# Editing a minibinder against an RrF2 family regulator

The target is an RrF2 family transcriptional regulator from Fusobacterium.

Target sequence: MKVTKETYYAIKMLKYLSKAGNEKVVPAREISNNEIPFIFALRILSKLVDKGLLESFRGTKGGFRLKKDEISYYEIIKVIQPDFNTLKYMKNIKKNDELILEFKNIRNEIDESLKKMKITKINSSI

Starting binder: MLQEEKQRLIDEYAAVERRRGRMDKSTRVFIRYLRPYPFTEKDLRQLRERIRRLESGERDPFDEEI

A model of the two together, with the target as the first chain:
Amino acid sequence: MKVTKETYYAIKMLKYLSKAGNEKVVPAREISNNEIPFIFALRILSKLVDKGLLESFRGTKGGFRLKKDEISYYEIIKVIQPDFNTLKYMKNIKKNDELILEFKNIRNEIDESLKKMKITKINSSI
Amino acid sequence: MLQEEKQRLIDEYAAVERRRGRMDKSTRVFIRYLRPYPFTEKDLRQLRERIRRLESGERDPFDEEI
Repeated sequence: MKVTKETYYAIKMLKYLSKAGNEKVVPAREISNNEIPFIFALRILSKLVDKGLLESFRGTKGGFRLKKDEISYYEIIKVIQPDFNTLKYMKNIKKNDELILEFKNIRNEIDESLKKMKITKINSSI
Repeated sequence: MLQEEKQRLIDEYAAVERRRGRMDKSTRVFIRYLRPYPFTEKDLRQLRERIRRLESGERDPFDEEI
């Protein structure tokens, strides 16, 4: 189990958007905040749009906005790093191997914890 | 000019992803957002490098562990 730079920045950018205020469209350059190359930031944001976590708005005055009021870390990771919790073990091990089942249970507990960790849209108004 | 080079690079990027069988919806959204967006010289260099890595099969630095 490992966290990629893409996953790390996806979560970070979504947290930034969650604090921007209700219904605010935020330009990609502001979201990237000079922390990552703009092209990589835009690629990540585009994946999040495709998977229904963000809306995009076209043009040079456009940007991105959260599409959901609540997004779990699990949802983000499944979009960006779908192999995040893939167990690597020998292919010739039986499906019902008792030790492998124990590790699968630990993996499932991690997944449930990630489902409880949520980014929530801030409902701010003037 | 920066704008002409941008459009040429985006077209090249799209062609590369199409040849790789990777022109999925996410990639189409990405390209649609790129085309009207004003690029700096740094952005052009980033897109050129992305194209080069895709063609050579080199690892994307953002797939690395934190």

All structures and binding effects described here come from computation, not from experiment.

## Helix 2 and the C-terminal tail

The first mutant combines K25R, F30T, F62D and D63E. In the binder's helix 2, K25 rests against target D50, and F30 against target L42 and R43. In the tail, F62 contacts target K5, Y9, I36, P37 and F40 and hydrogen-bonds through its backbone to target E6, while D63 sits near that residue's like charge.

The calculation disfavors this mutant. R25 gains a salt bridge to target D50, D62 trades its hydrophobic contacts for salt bridges to target R43 and K47, T30 hydrogen-bonds to target S46, and E63 only grazes target T4. Binder Q46 also loses its hold on target I39. Any of the edits could be responsible.

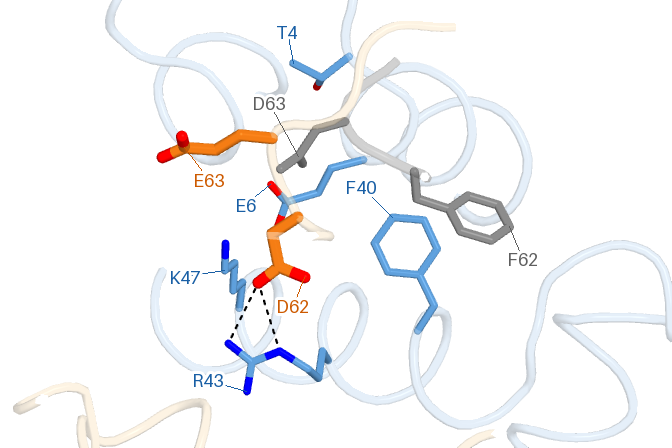
F62D and D63E near target E6, R43 and K47, with the old binder laid onto the new pose; old side chains are gray, new ones orange and target residues blue. Throughout, dashed lines are the polar contacts of just the one model drawn; only those that persist from model to model count as bonds in the text.

Next, F30W enlarges the ring lying on target L42 and R43, while F39E puts a charge on a loop position that touches target I39. The pair is expected to reduce affinity. No reliable bound structure emerges, so we can only infer that tryptophan fits poorly, that glutamate is unwelcome beside an isoleucine, or both.

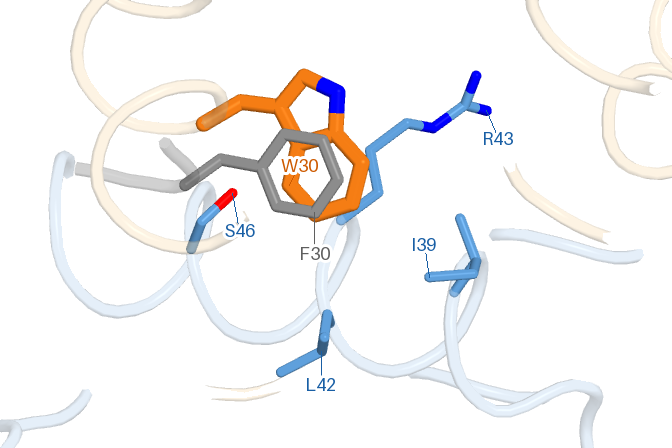
F30W beside target I39, L42, R43 and S46.

Y33L changes a helix 2 residue that leans on target L42 and F64. This edit is favored by the calculation and is carried forward. Leucine keeps the contact with F64 and meets target S46 in place of L42, and the backbone of binder S26 gains a hydrogen bond to target D50. A smaller, wholly nonpolar side chain may let the helix settle more comfortably.

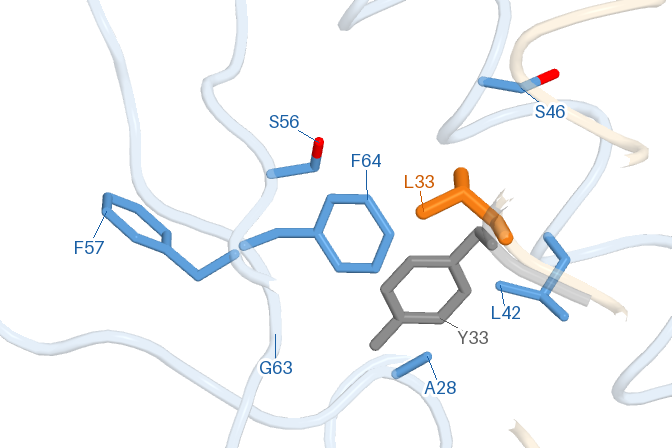
Y33L among target L42, S46 and F64.

K25R and F62D now return on their own, replacing the lysine against target D50 and the phenylalanine against target K5, Y9, P37 and F40. Together they are expected to enhance affinity, and both join the best design so far.

R25 again pairs with target D50, and D62 with target R43 and K47, despite lying near the negative E6. Binder S26 exchanges its backbone bond to target D50 for a hydrogen bond to target R43, and binder E65 gains a salt bridge to target K2. Better charge matching probably outweighs the lost aromatic contacts, although neither edit can claim the gain alone.

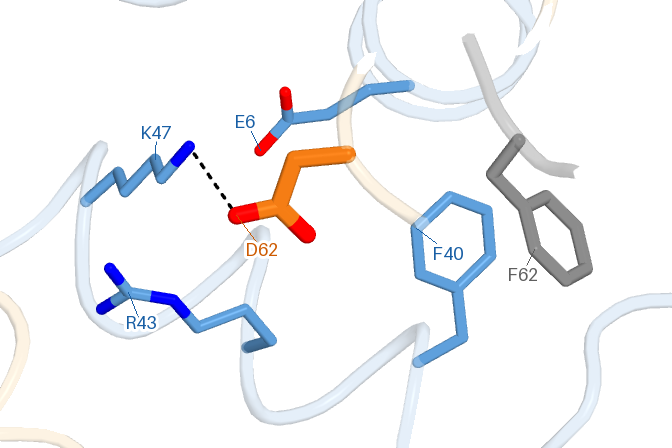
F62D with target E6, F40, R43 and K47, the old binder laid onto the new pose.

V29M lengthens a helix 2 side chain that touches target S46 and V49. Predicted affinity is essentially unchanged, and valine stays for now. Methionine reaches the same partners, so its extra length seems to add little.

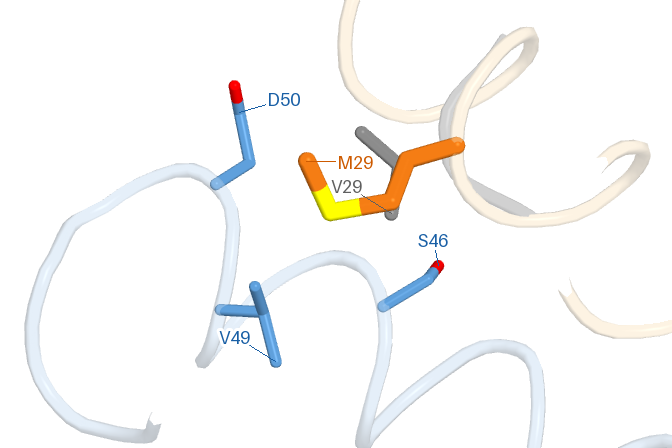
V29M facing target S46, V49 and D50.

## The central loop and its flanking helices

A broader mutant carries F30Y, L34Q, D43F and Q46P. In helix 2, F30 contacts target L42, R43 and S46, and L34 brushes target I39 and L42. In helix 3, D43 forms a salt bridge with target R29 and touches target F38, while Q46 lies against target P37 and I39 and hydrogen-bonds to the backbone of F38 and I39.

The calculation strongly disfavors the combination and finds no dependable pose. There are several plausible causes: phenylalanine cannot form the salt bridge, proline cannot donate hydrogen bonds and tends to break helices, and the other edits bring polar groups to a largely nonpolar patch.

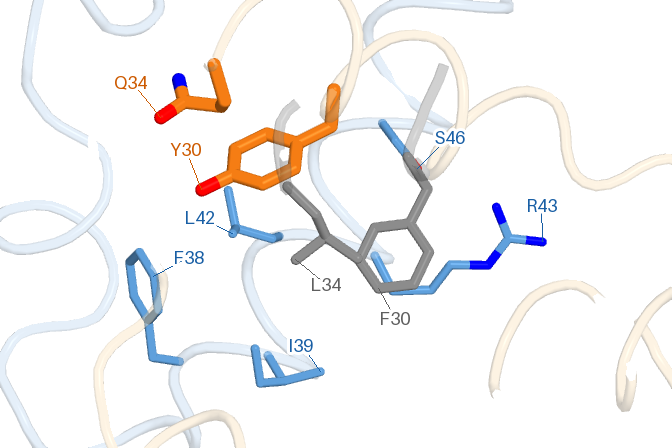
F30Y and L34Q near target I39, L42 and R43, with the mutant laid onto the earlier design's pose.

V29M reappears alongside Y37Q, P38K and D60A. V29 touches target S46 and V49. In the central loop, Y37 rests on target A28 and F38, and the backbone of P38 hydrogen-bonds to target R29. D60, in the tail, has no steady partner by this stage.

This mutant is expected to enhance affinity and becomes the best design so far. M29 keeps valine's partners, Q37 still touches target F38, K38 preserves the backbone bond and A60 makes no lasting contact. Binder F30 now also reaches target I39. That hints at a snugger fit, but the contacts do not clearly explain the gain. Since V29M was neutral alone, the other edits probably matter more.

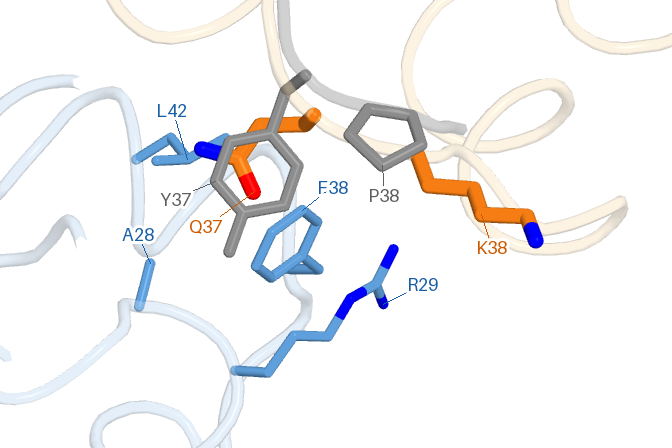
Y37Q and P38K beside target A28, R29 and F38.

L34F enlarges the helix 2 residue that skims target I39 and L42, and E65S shortens the tail residue that forms a salt bridge with target K2. The result is disfavored by the calculation. F34 does settle against target I39, and binder F39 picks up target F38 and L42, but S65 touches K2 without pairing with its charge. The added packing may not repay the lost salt bridge, or the larger ring may bring strain of its own.

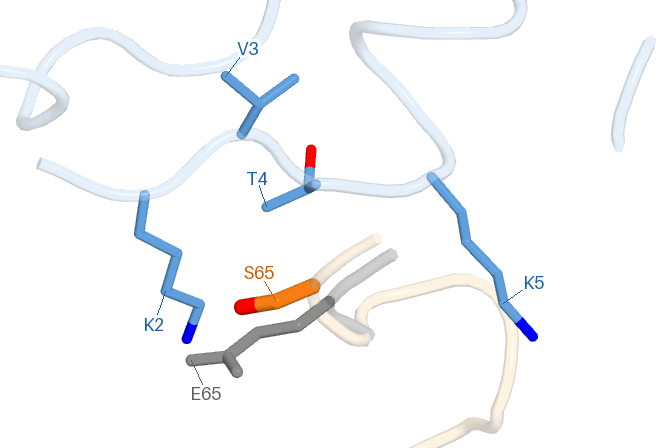
E65S next to target K2, V3, T4 and K5.

## The surface facing target residues 37 to 50

F30T and D63E are tried next. Binder F30 spans target I39, L42 and R43, whereas D63 hardly reaches target T4. A large reduction in affinity is expected. E63 remains peripheral, while T30 gains hydrogen bonds to target S46 but loses I39. Binder R25 and Q46 also lose their bonds to the backbone of target D50 and I39, respectively. Removing the ring is the likelier cause, since little changes at position 63.

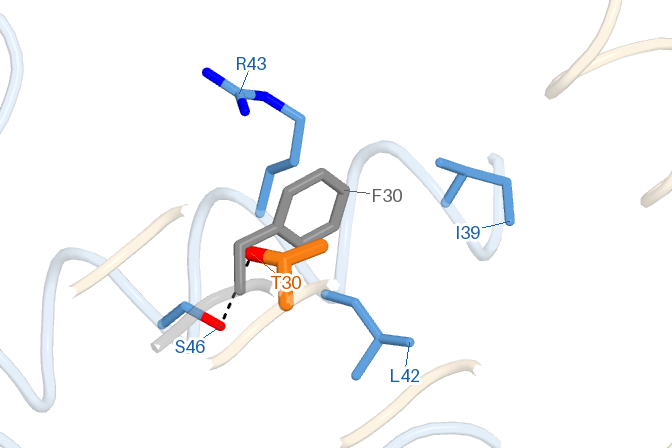
F30T against target I39, L42, R43 and S46.

Another mutant pairs T40D, at a loop position in faint contact with target R29, with Q46M, at the helix 3 residue that hydrogen-bonds to the backbone of target F38 and I39. It is strongly disfavored by the calculation.

D40 forms no salt bridge with R29. M46 still lies against target P37 and I39, but the hydrogen bonds disappear, and binder L47 loses contact with I39. Methionine is similar to glutamine in size but lacks its amide, which suggests that filling this space is not enough. A cost from T40D cannot be excluded.

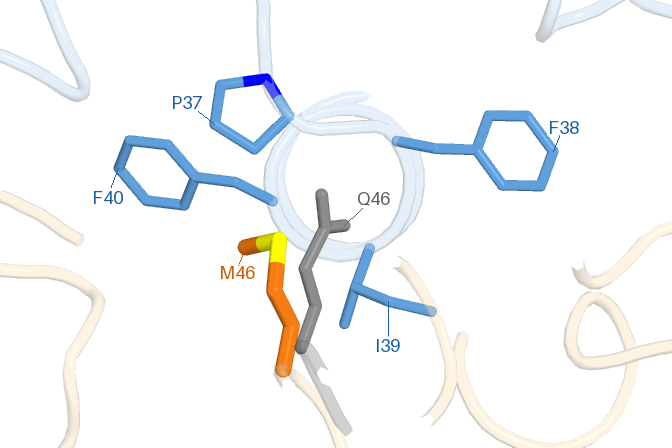
Q46M beside target P37, F38, I39 and F40.

S26Q, R32Y, K38W and Q46L arrive together. In helix 2, S26 hydrogen-bonds to target R43 and touches target D50, and R32 lies against the similarly charged target R58. K38 bonds through its backbone to target R29, and Q46 through its side chain to the backbone of target F38 and I39.

The set is expected to reduce affinity sharply, and no convincing complex is predicted. Leucine, like methionine, lacks the amide at position 46, though crowding by Q26 or the new aromatic rings could also contribute.

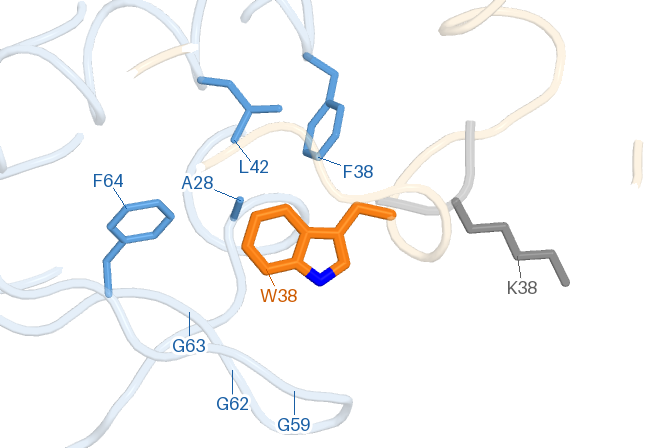
K38W near target A28, F38, L42 and F64.

F30T is now made alone, removing the ring that covers target I39, L42 and R43. The calculation disfavors it by a wide margin. Threonine keeps R43 and hydrogen-bonds to target S46, but gives up I39 and L42. Binder L33 and L34 take up contact with L42, while binder R25 and Q46 again lose bonds to the target backbone.

This edit is therefore enough to cause a large predicted loss, and it probably hurt the earlier mutants that carried it. New hydrogen bonds appear to be a poor exchange for a well-fitted hydrophobic ring.

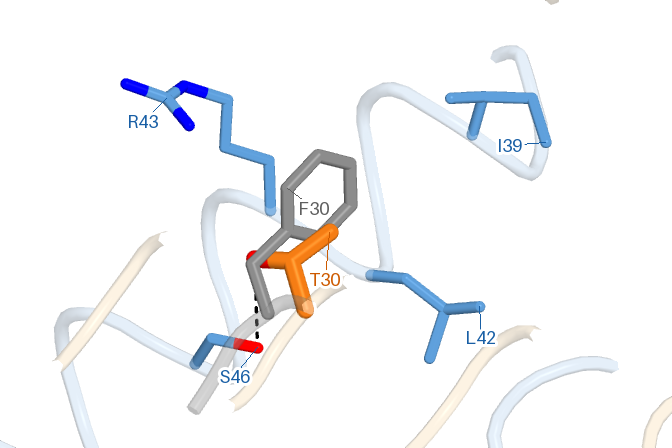
The single edit F30T with target I39, L42, R43 and S46.

The next mutant carries R25Y, F30N, R32Q and D43V. Binder R25 holds target D50 through a salt bridge and a bond to its backbone, F30 covers target I39, L42 and R43, R32 abuts target R58, and D43 pairs with target R29. Affinity is expected to fall steeply, and no trustworthy pose is found. Any relief from repulsion at position 32 is presumably overwhelmed by losing the ring and the charged partners of D50 and R29.

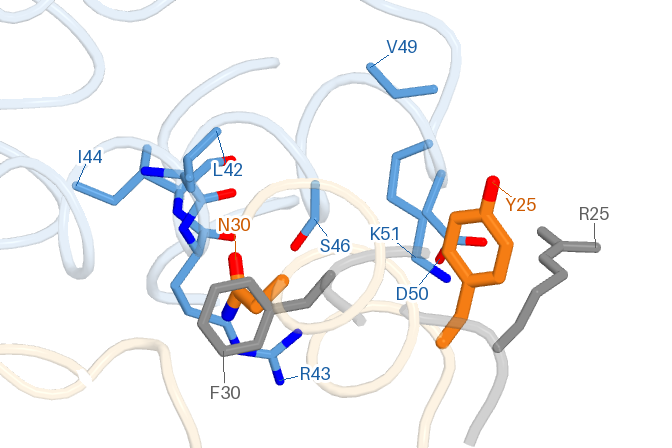
F30N and R25Y near target L42, R43, S46 and D50, with the mutant laid onto the earlier design's pose.

R25H, M29N, F30D and R32E rework helix 2, where the existing residues meet, in order, target D50, the S46 and V49 pair, the patch around L42, and R58. This mutant is heavily disfavored by the calculation.

H25 hydrogen-bonds to target D50 without a salt bridge, and N29 scarcely reaches its neighbors. D30 gains a salt bridge to target R43 but abandons I39 and L42. E32 finds no steady partner, even though its charge complements target R58. The likely lesson is that a well-matched charge does not make up for lost packing here.

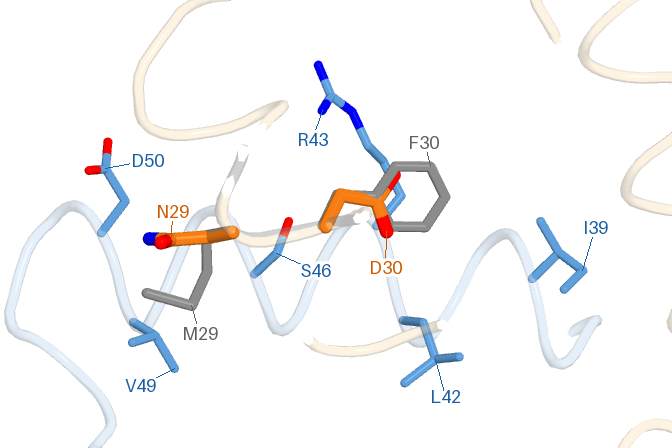
F30D and M29N facing target L42, R43, S46 and V49.

## The tip of the tail and the interface edges

I66L alters the binder's C-terminal residue, which nestles against target V3, K5 and Y8 and makes a backbone hydrogen bond with V3. The calculation has no clear preference, so isoleucine remains. Leucine reproduces all these contacts, suggesting that the site accepts either branched hydrophobic shape.

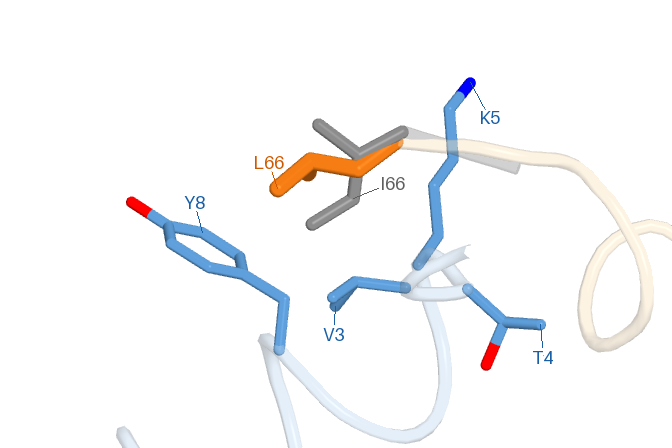
I66L against target V3, K5 and Y8.

I66L is then combined with R22K, F30T and L54A. Binder R22 and L54 have no stable target contacts, F30 lies over target I39, L42 and R43, and I66 meets target V3, K5 and Y8. The combination is expected to reduce affinity greatly. K22 and A54 stay clear of the target and L66 keeps its contacts, but T30 again exchanges I39 and L42 for hydrogen bonds to target S46. Given its effect alone, F30T is the likely cause.

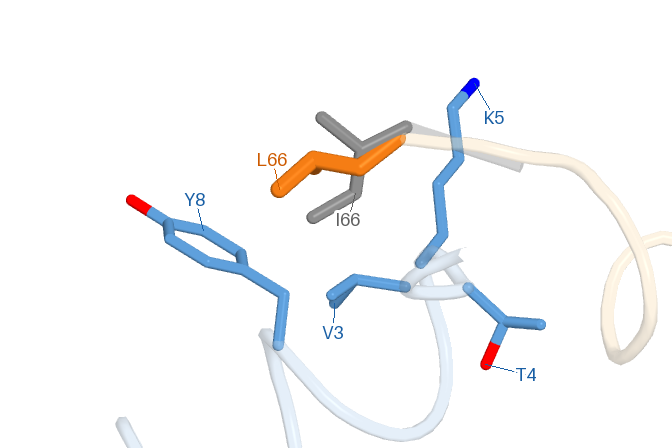
I66L in the combined mutant, with target V3, T4, K5 and Y8.

T27D, Q37M, K38Y and L47K make up another mutant. T27 in helix 2 hydrogen-bonds to target R43, loop residues Q37 and K38 meet target F38 and R29 respectively, and L47 in helix 3 rests on target I39. The calculation strongly disfavors these edits and yields no reliable complex. Placing a charged lysine against I39 is one plausible problem, but the individual effects cannot be separated.

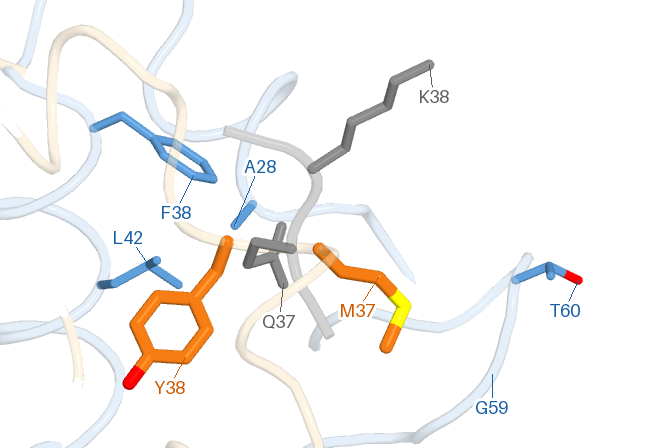
Q37M and K38Y near target A28, F38 and L42, with the mutant laid onto the earlier design's pose.

## What this target wants

The best design overall carries K25R, V29M, Y33L, Y37Q, P38K, D60A and F62D. It has a confidently modelled interface and is expected to bind far more strongly than the starting binder.

Final sequence: MLQEEKQRLIDEYAAVERRRGRMDRSTRMFIRLLRPQKFTEKDLRQLRERIRRLESGERAPDDEEI

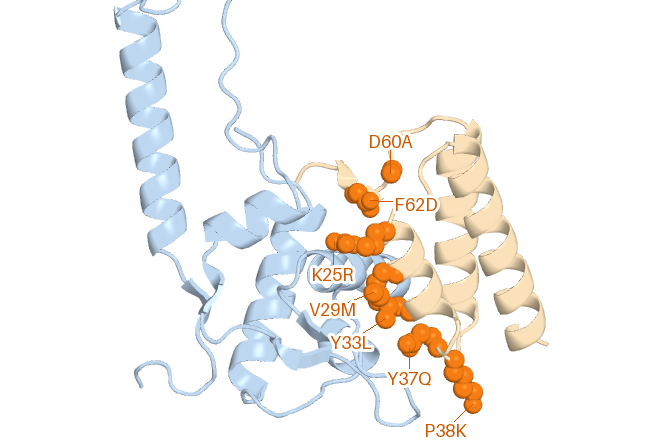
The whole final complex, with the target pale blue, the binder pale orange and side chains that differ from the start shown as orange spheres.

The predictions favor a hydrophobic center on target I39 and L42. Phenylalanine at binder position 30 has the clearest support: threonine alone is very costly, and every mutant with another replacement there is also disfavored. Leucine is preferred to tyrosine at position 33, beside target F64, while binder F39 and L47 add nonpolar cover for target I39.

Around that center, the favored designs offer matching polar groups, although the evidence comes from combined edits. Binder Q46 supplies an amide to the backbone of target F38 and I39. Binder R25 pairs with target D50, D43 with target R29, D62 with target R43 and K47, and E65 with target K2. There is some freedom at position 29, which accepts valine or methionine, and at position 66, which accepts isoleucine or leucine.

The predictions argue against trading the central ring for a small polar group, removing the amide at position 46, or giving up established salt bridges, even when the replacement makes new contacts of its own.